# A minibinder against a cell wall protein of Trichodelitschia bisporula

The target is a cell wall protein from Trichodelitschia bisporula.

Target sequence: MRFSVTSLLTFSSLAFSLPIEQQPNANPTETAIQQTTRGLKTLSNSLNALTARNADVVSLSSQIMRNGNGLTSIMREGAYQVRRGPDLNVNEALFLTQPVNDMITQTQQTTQSWSASKRIIIGSGGKTVTLNILNDHLAAAAEFSDAMVAKMPALAKSTAQLYGTRAKMLIETAINEFKRS

Starting binder sequence: SELAKKLAKLYFKYTAKEQEYELKYNYYLFKYKQALKDDSSKAEYYKKKAEYYKKKAEEYKKKVEEVKALLAQ

Modelled complex:
Amino acid sequence: MRFSVTSLLTFSSLAFSLPIEQQPNANPTETAIQQTTRGLKTLSNSLNALTARNADVVSLSSQIMRNGNGLTSIMREGAYQVRRGPDLNVNEALFLTQPVNDMITQTQQTTQSWSASKRIIIGSGGKTVTLNILNDHLAAAAEFSDAMVAKMPALAKSTAQLYGTRAKMLIETAINEFKRS
Amino acid sequence: SELAKKLAKLYFKYTAKEQEYELKYNYYLFKYKQALKDDSSKAEYYKKKAEYYKKKAEEYKKKVEEVKALLAQ
């Protein structure tokens, strides 16, 4: 039996071709923003479910903790992938403005979901674990923001910093609300 | 083009201004909600500051959209 060099190259070419389907519209920074927005929405949905009639508080508390820790992981992986990615040109930065705005809007909605669920979470003994989750979110958001700013073109860096500051302030608002309780 | 470069610079400048005013709006909105909870006489002051900064943010959001429309040409 003989292995052909052509056969090995053929398999390598097929493997090479398959990753193309994994990167439609692939920009590591845009992907990281979209995954973060999805993680924020998933967390918000689980928090909103706590306030529903007949809420299964034990099951939902587990889900909220998983979604909260999952969001930290998404942001930290996003920061890592952004830093490994290329510097963004002006056109790429322009296209990211809408995804970033959507992410900030979802951050605000998720902060509102934390606030609305606060009494139930505290009443269930979840204050400390929630503060730990939120502090992890704050640190991960700072890491993500710093990674994005580092990759922005010069004329967009201060704008990117302001978006990062806004996201951190929204998370801090949630932290402060739980601390005061 | 040189026009496109100038418009991109304005776009990011106006976007930064919008975000600065959104930050100030959120800060004073938080202070207003706190003052209501504490039954503080400062609540009306914080409400007026929040309204002012929201108005400023909307003015710059309008400028951003105007520049965005010009960039699309």

All structures and binding outcomes here are computer predictions, not measurements.

## The hydrophobic patch around target Leu94 and Leu155

The first candidate, Phe12Tyr, is predicted to impair binding severely. In the starting design, binder Phe12 rests against target Ala93, Leu94, Leu155, Ala156 and Thr159, and has a backbone hydrogen bond with Thr159. With tyrosine, no reliable bound arrangement emerges, so the new contacts cannot be read. The added hydroxyl may be hard to accommodate in such nonpolar surroundings.

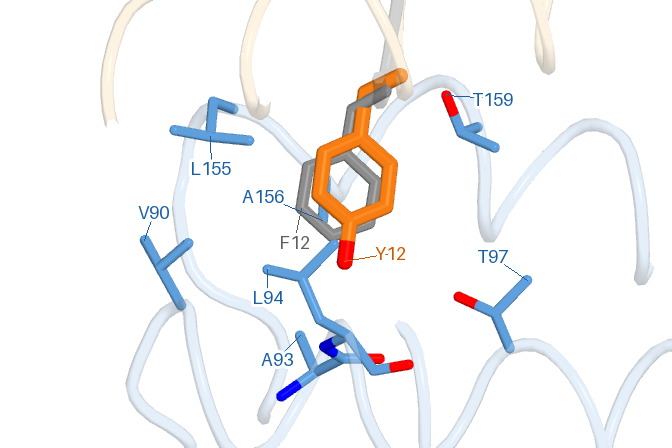
Phe12Tyr, with the old side chain in gray, the new one in orange and target residues, including Leu94, Leu155 and Thr159, in blue. These views use one predicted model apiece and draw its polar contacts as dashes; the text counts only contacts that most of the models share.

Phe12Ile also ranks far below the starting design. Again the binder's placement is too uncertain to interpret. Isoleucine is hydrophobic, but it is shorter than phenylalanine and branches next to the backbone, which suggests that shape matters here as well as nonpolar character. Phe12 stays.

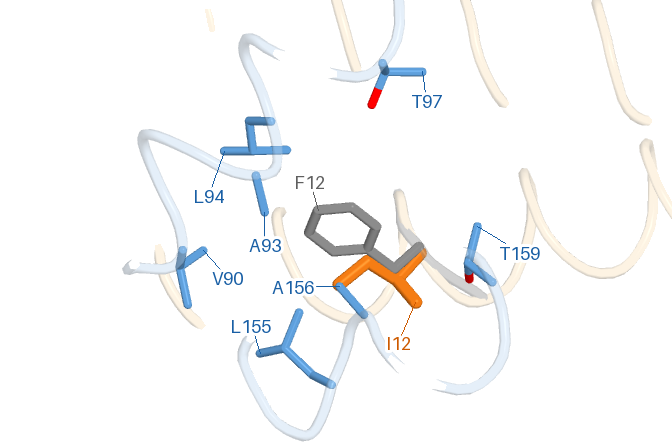
Phe12Ile laid onto the earlier design's pose, beside target Leu94, Leu155 and Thr159.

## The surface around target Leu162 and Arg166

Glu20Ser leaves predicted binding about the same. Binder Glu20 lies against target Leu162, whereas the small serine only grazes it. Neither that packing nor the negative charge seems essential in this design, but nothing is gained and the glutamate remains.

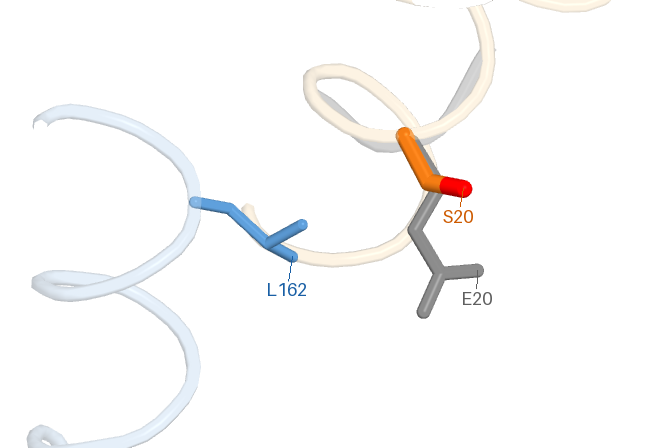
Glu20Ser next to target Leu162.

Gln19Asn is predicted to improve binding. Binder Gln19 packs against target Leu162 and Tyr163 and forms a hydrogen bond with Arg166. Asparagine, one methylene shorter, preserves all of this and also packs against Arg166. The shorter side chain plausibly presents the same amide in a snugger fit, with less flexibility to give up on binding. This becomes the best design so far, and Asn19 is carried forward.

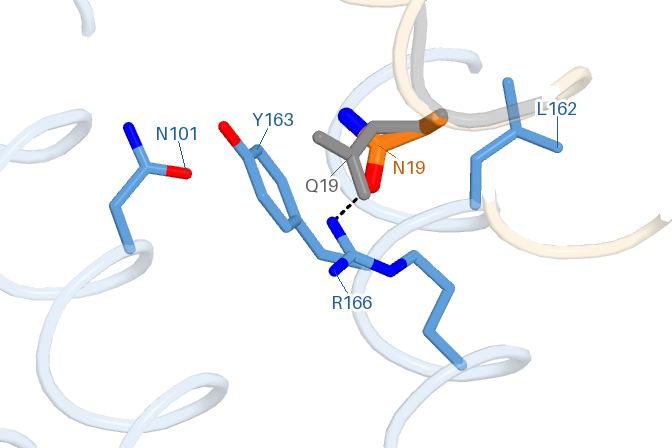
Gln19Asn among target Asn101, Leu162, Tyr163 and Arg166.

With Glu22Asp, the modelled interaction gets much weaker. In the best design so far, binder Glu22 packs against target Arg166. Aspartate keeps that contact and adds a salt bridge, while binder Glu20 loses its packing on target Leu162. The shorter acid may reach the arginine only by disturbing the surrounding fit, though the contacts do not readily account for so large a drop. A new salt bridge is no guarantee of a better design, and Glu22 is retained.

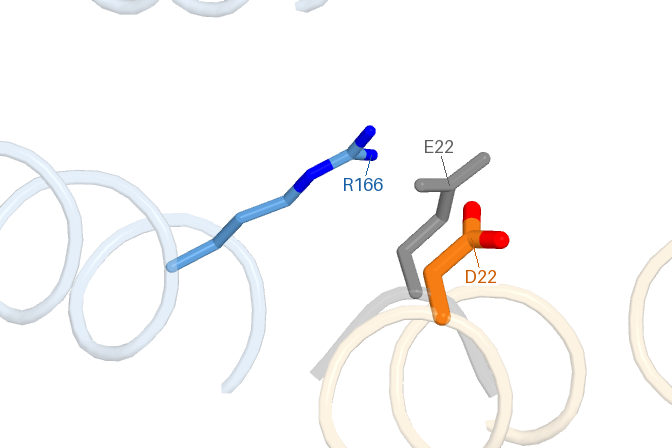
Glu22Asp beside target Arg166.

Glu20Asn ranks lower than the best design so far. Like serine before it, asparagine is left with only marginal contact with target Leu162. Since serine gave up the same packing at no apparent cost, that loss alone does not explain the result. The two were tested on different backgrounds, before and after Gln19Asn, and asparagine is also less favorable in helices; either could contribute. The substitution is dropped.

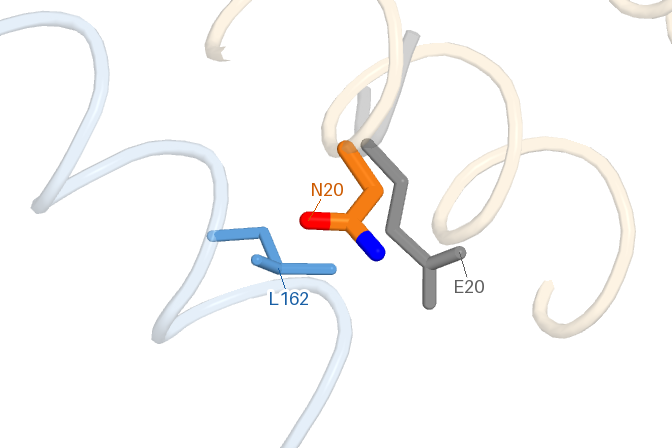
Glu20Asn next to target Leu162.

Asn19Thr is predicted to diminish binding sharply. Threonine still lies against target Leu162 and Tyr163, but loses both the hydrogen bond and the packing that binder Asn19 has with Arg166. Binder Glu22 trades its packing on that arginine for a salt bridge, which evidently does not compensate. Glutamine and asparagine both bond to Arg166, so the likely lesson is that position 19 needs an amide with more reach than threonine's hydroxyl. Asn19 stays.

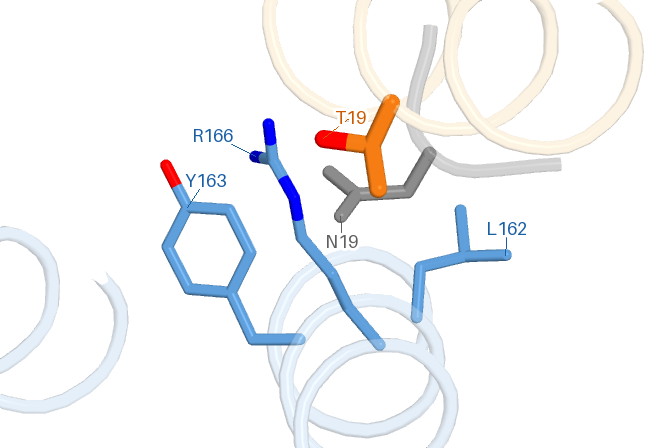
Asn19Thr with target Leu162, Tyr163 and Arg166.

## The edge near target Arg180

Asp38Glu makes no appreciable difference to predicted binding. Binder Asp38 only brushes target Arg180, and the longer glutamate has no consistent contact with the target, although binder Phe30 now settles against Arg180. Opposite charges at an exposed edge often contribute little because water competes for both. The substitution is not kept.

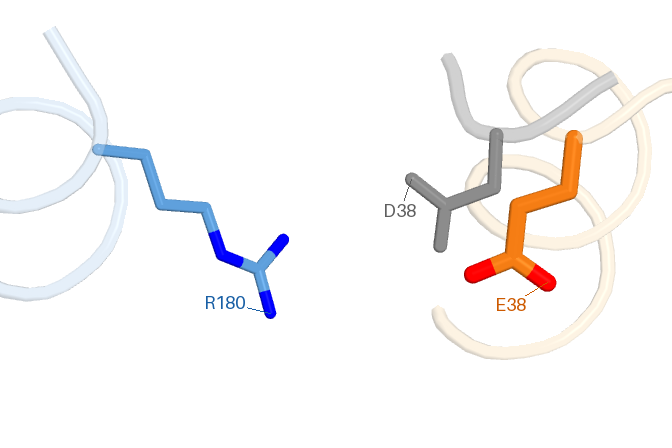
Asp38Glu near target Arg180.

## From target Ser158 to Arg166

Ala16Glu ranks about level with the best design so far. Binder Ala16 sits against target Thr159; glutamate instead forms a hydrogen bond with Ser158 and packs on Leu162. The new contacts may simply balance the lost one and the cost of partly removing a charged group from water. Alanine remains.

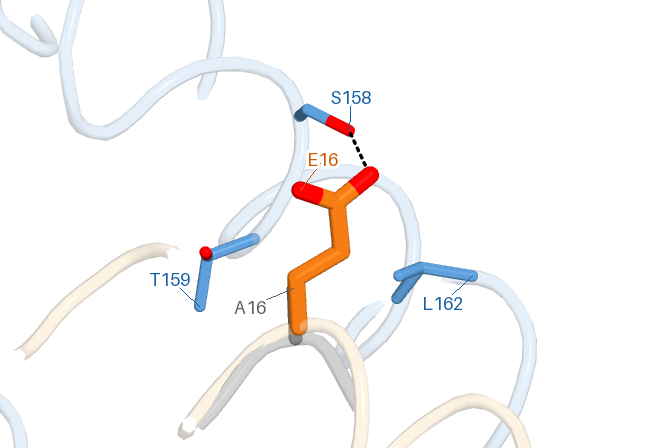
Ala16Glu beside target Ser158, Thr159 and Leu162.

After Glu22Gln, the modelled interaction is essentially unchanged. Glutamine packs against target Arg166 just as binder Glu22 does, with similar length but no charge. Set beside the heavy predicted cost of aspartate, this suggests that reach matters more than charge at position 22. Glu22 is left in place.

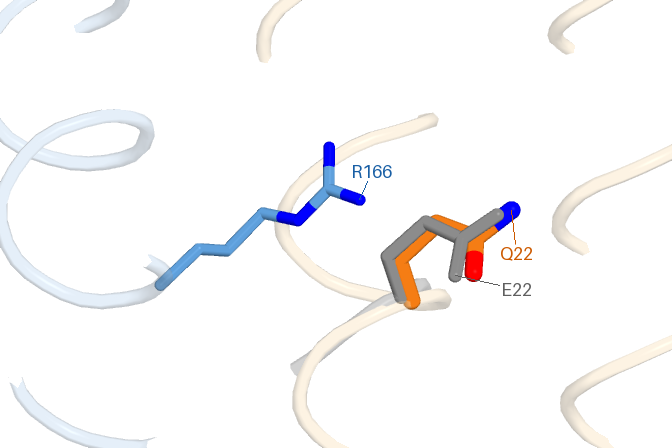
Glu22Gln beside target Arg166.

## The patch spanning target Val90, Leu94 and Leu155

Phe12Tyr, now tried with Asn19 present, is predicted to impair binding. This time the contacts can be read. Tyrosine retains the packing of binder Phe12 on target Leu94, Leu155, Ala156 and Thr159, along with the backbone hydrogen bond to Thr159. It loses Ala93 and gains a hydrogen bond to the backbone of Leu94. That bond probably fails to repay the cost of fitting a hydroxyl into a nonpolar site. Tyrosine ranks below phenylalanine on both backgrounds and is set aside.

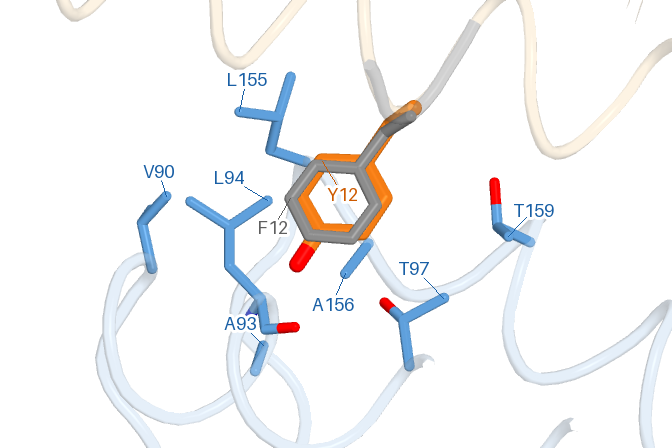
Phe12Tyr on the Asn19 background, among target Ala93, Leu94, Leu155, Ala156 and Thr159.

Ala8Ser has little effect on predicted binding. Both alanine and serine at this binder position make only glancing contact with target Val90, Leu94 and Leu155. There appears to be room for a small hydroxyl, but it finds no bonding partner on the target, and Ala8 is retained.

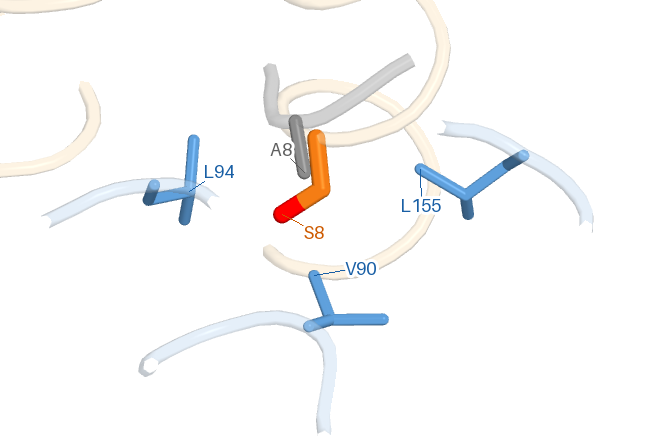
Ala8Ser facing target Val90, Leu94 and Leu155.

Lys9Asn likewise ranks much the same as the best design so far. Binder Lys9 just skims target Leu155, and asparagine makes no persistent contact. Losing so light a touch seems to cost little, as expected for a peripheral position. The lysine stays.

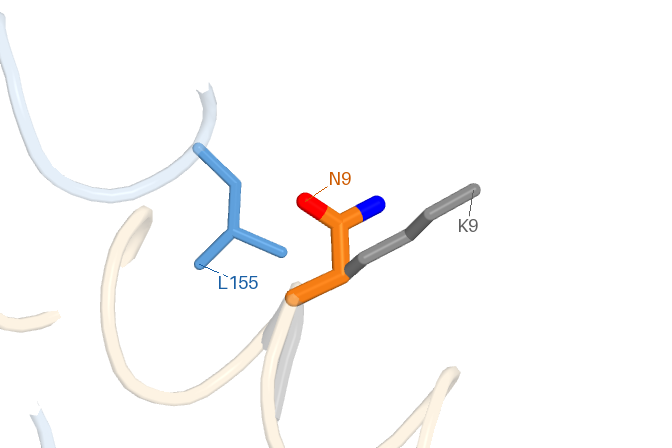
Lys9Asn near target Leu155.

Ala4Phe is predicted to boost binding. Binder Ala4 has no regular contact with the target, whereas the phenyl ring reaches target Val90 and Leu94. Binder Phe30 also comes to lie on target Arg180, but that contact appeared with Asp38Glu without benefit. The more likely source of the gain is therefore the ring, which covers additional hydrophobic surface. The best design so far now carries Ala4Phe/Gln19Asn.

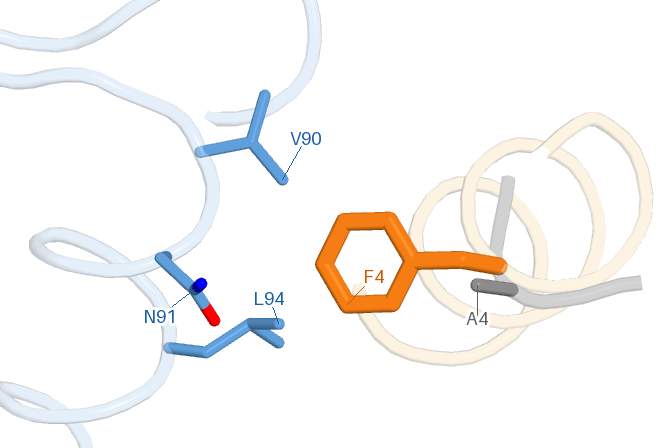
Ala4Phe beside target Val90, Asn91 and Leu94.

With Phe12Met, the modelled interaction gets stronger. Methionine keeps the contacts of binder Phe12 with target Leu155 and Ala156, gives up Ala93, Leu94 and Thr159, and the binder shifts on the target. Binder Lys5 now packs on target Leu155, and binder Thr15 moves from target Thr159 and Tyr163 to Thr97. Binder Ala16 gains a backbone hydrogen bond with target Arg166, while binder Tyr11 loses its hydrogen bond to target Thr97.

Methionine is nonpolar, unlike the tip of tyrosine, and long and unbranched, unlike isoleucine. Its flexibility may let the helix settle into a placement that a rigid ring prevents, so the gain probably belongs to the rearranged interface as a whole. Met12 is kept, although it is tested only with Phe4 and Asn19 present.

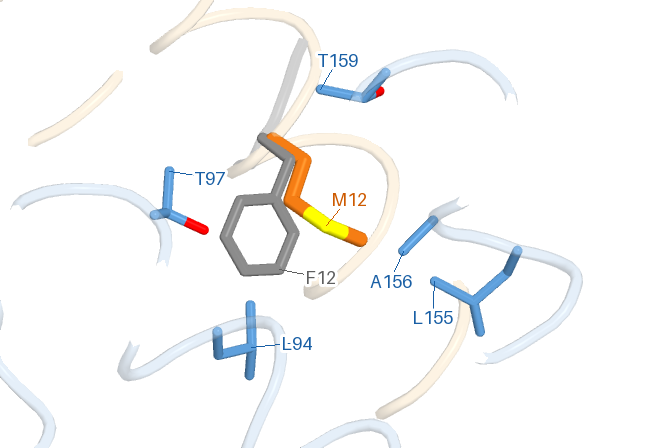
Phe12Met, with the old binder laid onto the new pose, near target Leu94, Thr97, Leu155, Ala156 and Thr159.

## The whole interface

The best design overall carries Ala4Phe/Phe12Met/Gln19Asn. It ranks far higher than the starting design, and its interface is predicted with confidence.

Final binder sequence: SELFKKLAKLYMKYTAKENEYELKYNYYLFKYKQALKDDSSKAEYYKKKAEYYKKKAEEYKKKVEEVKALLAQ

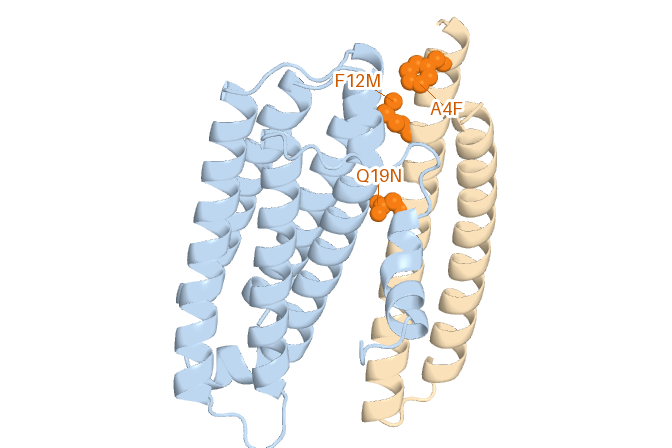
The final complex, with the target in pale blue, the binder in pale orange and the side chains that differ from the start as orange spheres.

## What the target wants from a binder

The predictions favor a long binder helix with a hydrophobic end laid against the target's helices. A large nonpolar side chain at binder position 4 covers target Val90 and Leu94, with binder Ala8 and Tyr11 also on Leu94, and Tyr11 and Thr15 on target Thr97. At binder position 12, flexible methionine is preferred against target Leu155 and Ala156, and binder Lys5 also rests on Leu155.

In the middle, the predictions favor a short amide at binder position 19. In the final pose, Asn19 forms hydrogen bonds with target Asn101 and Arg166 and packs against Tyr163. Farther along, binder Leu23 meets target Ile104 and Gln108, binder Asn26 bonds to target Gln108 and Gln112, and binder Phe30 lies on target Gln112, Ser115 and Ala116. No substitution tests these three binder positions, so their preferences remain open.

The predictions disfavor tyrosine or isoleucine at binder position 12, threonine at 19, asparagine at 20 and aspartate at 22, all judged before the pose shifts. The substitutions tried at binder positions 8, 9, 16 and 38 change little. Overall, the predictions reward hydrophobic coverage and well-fitted side chains more than an extra hydrogen bond or salt bridge on its own.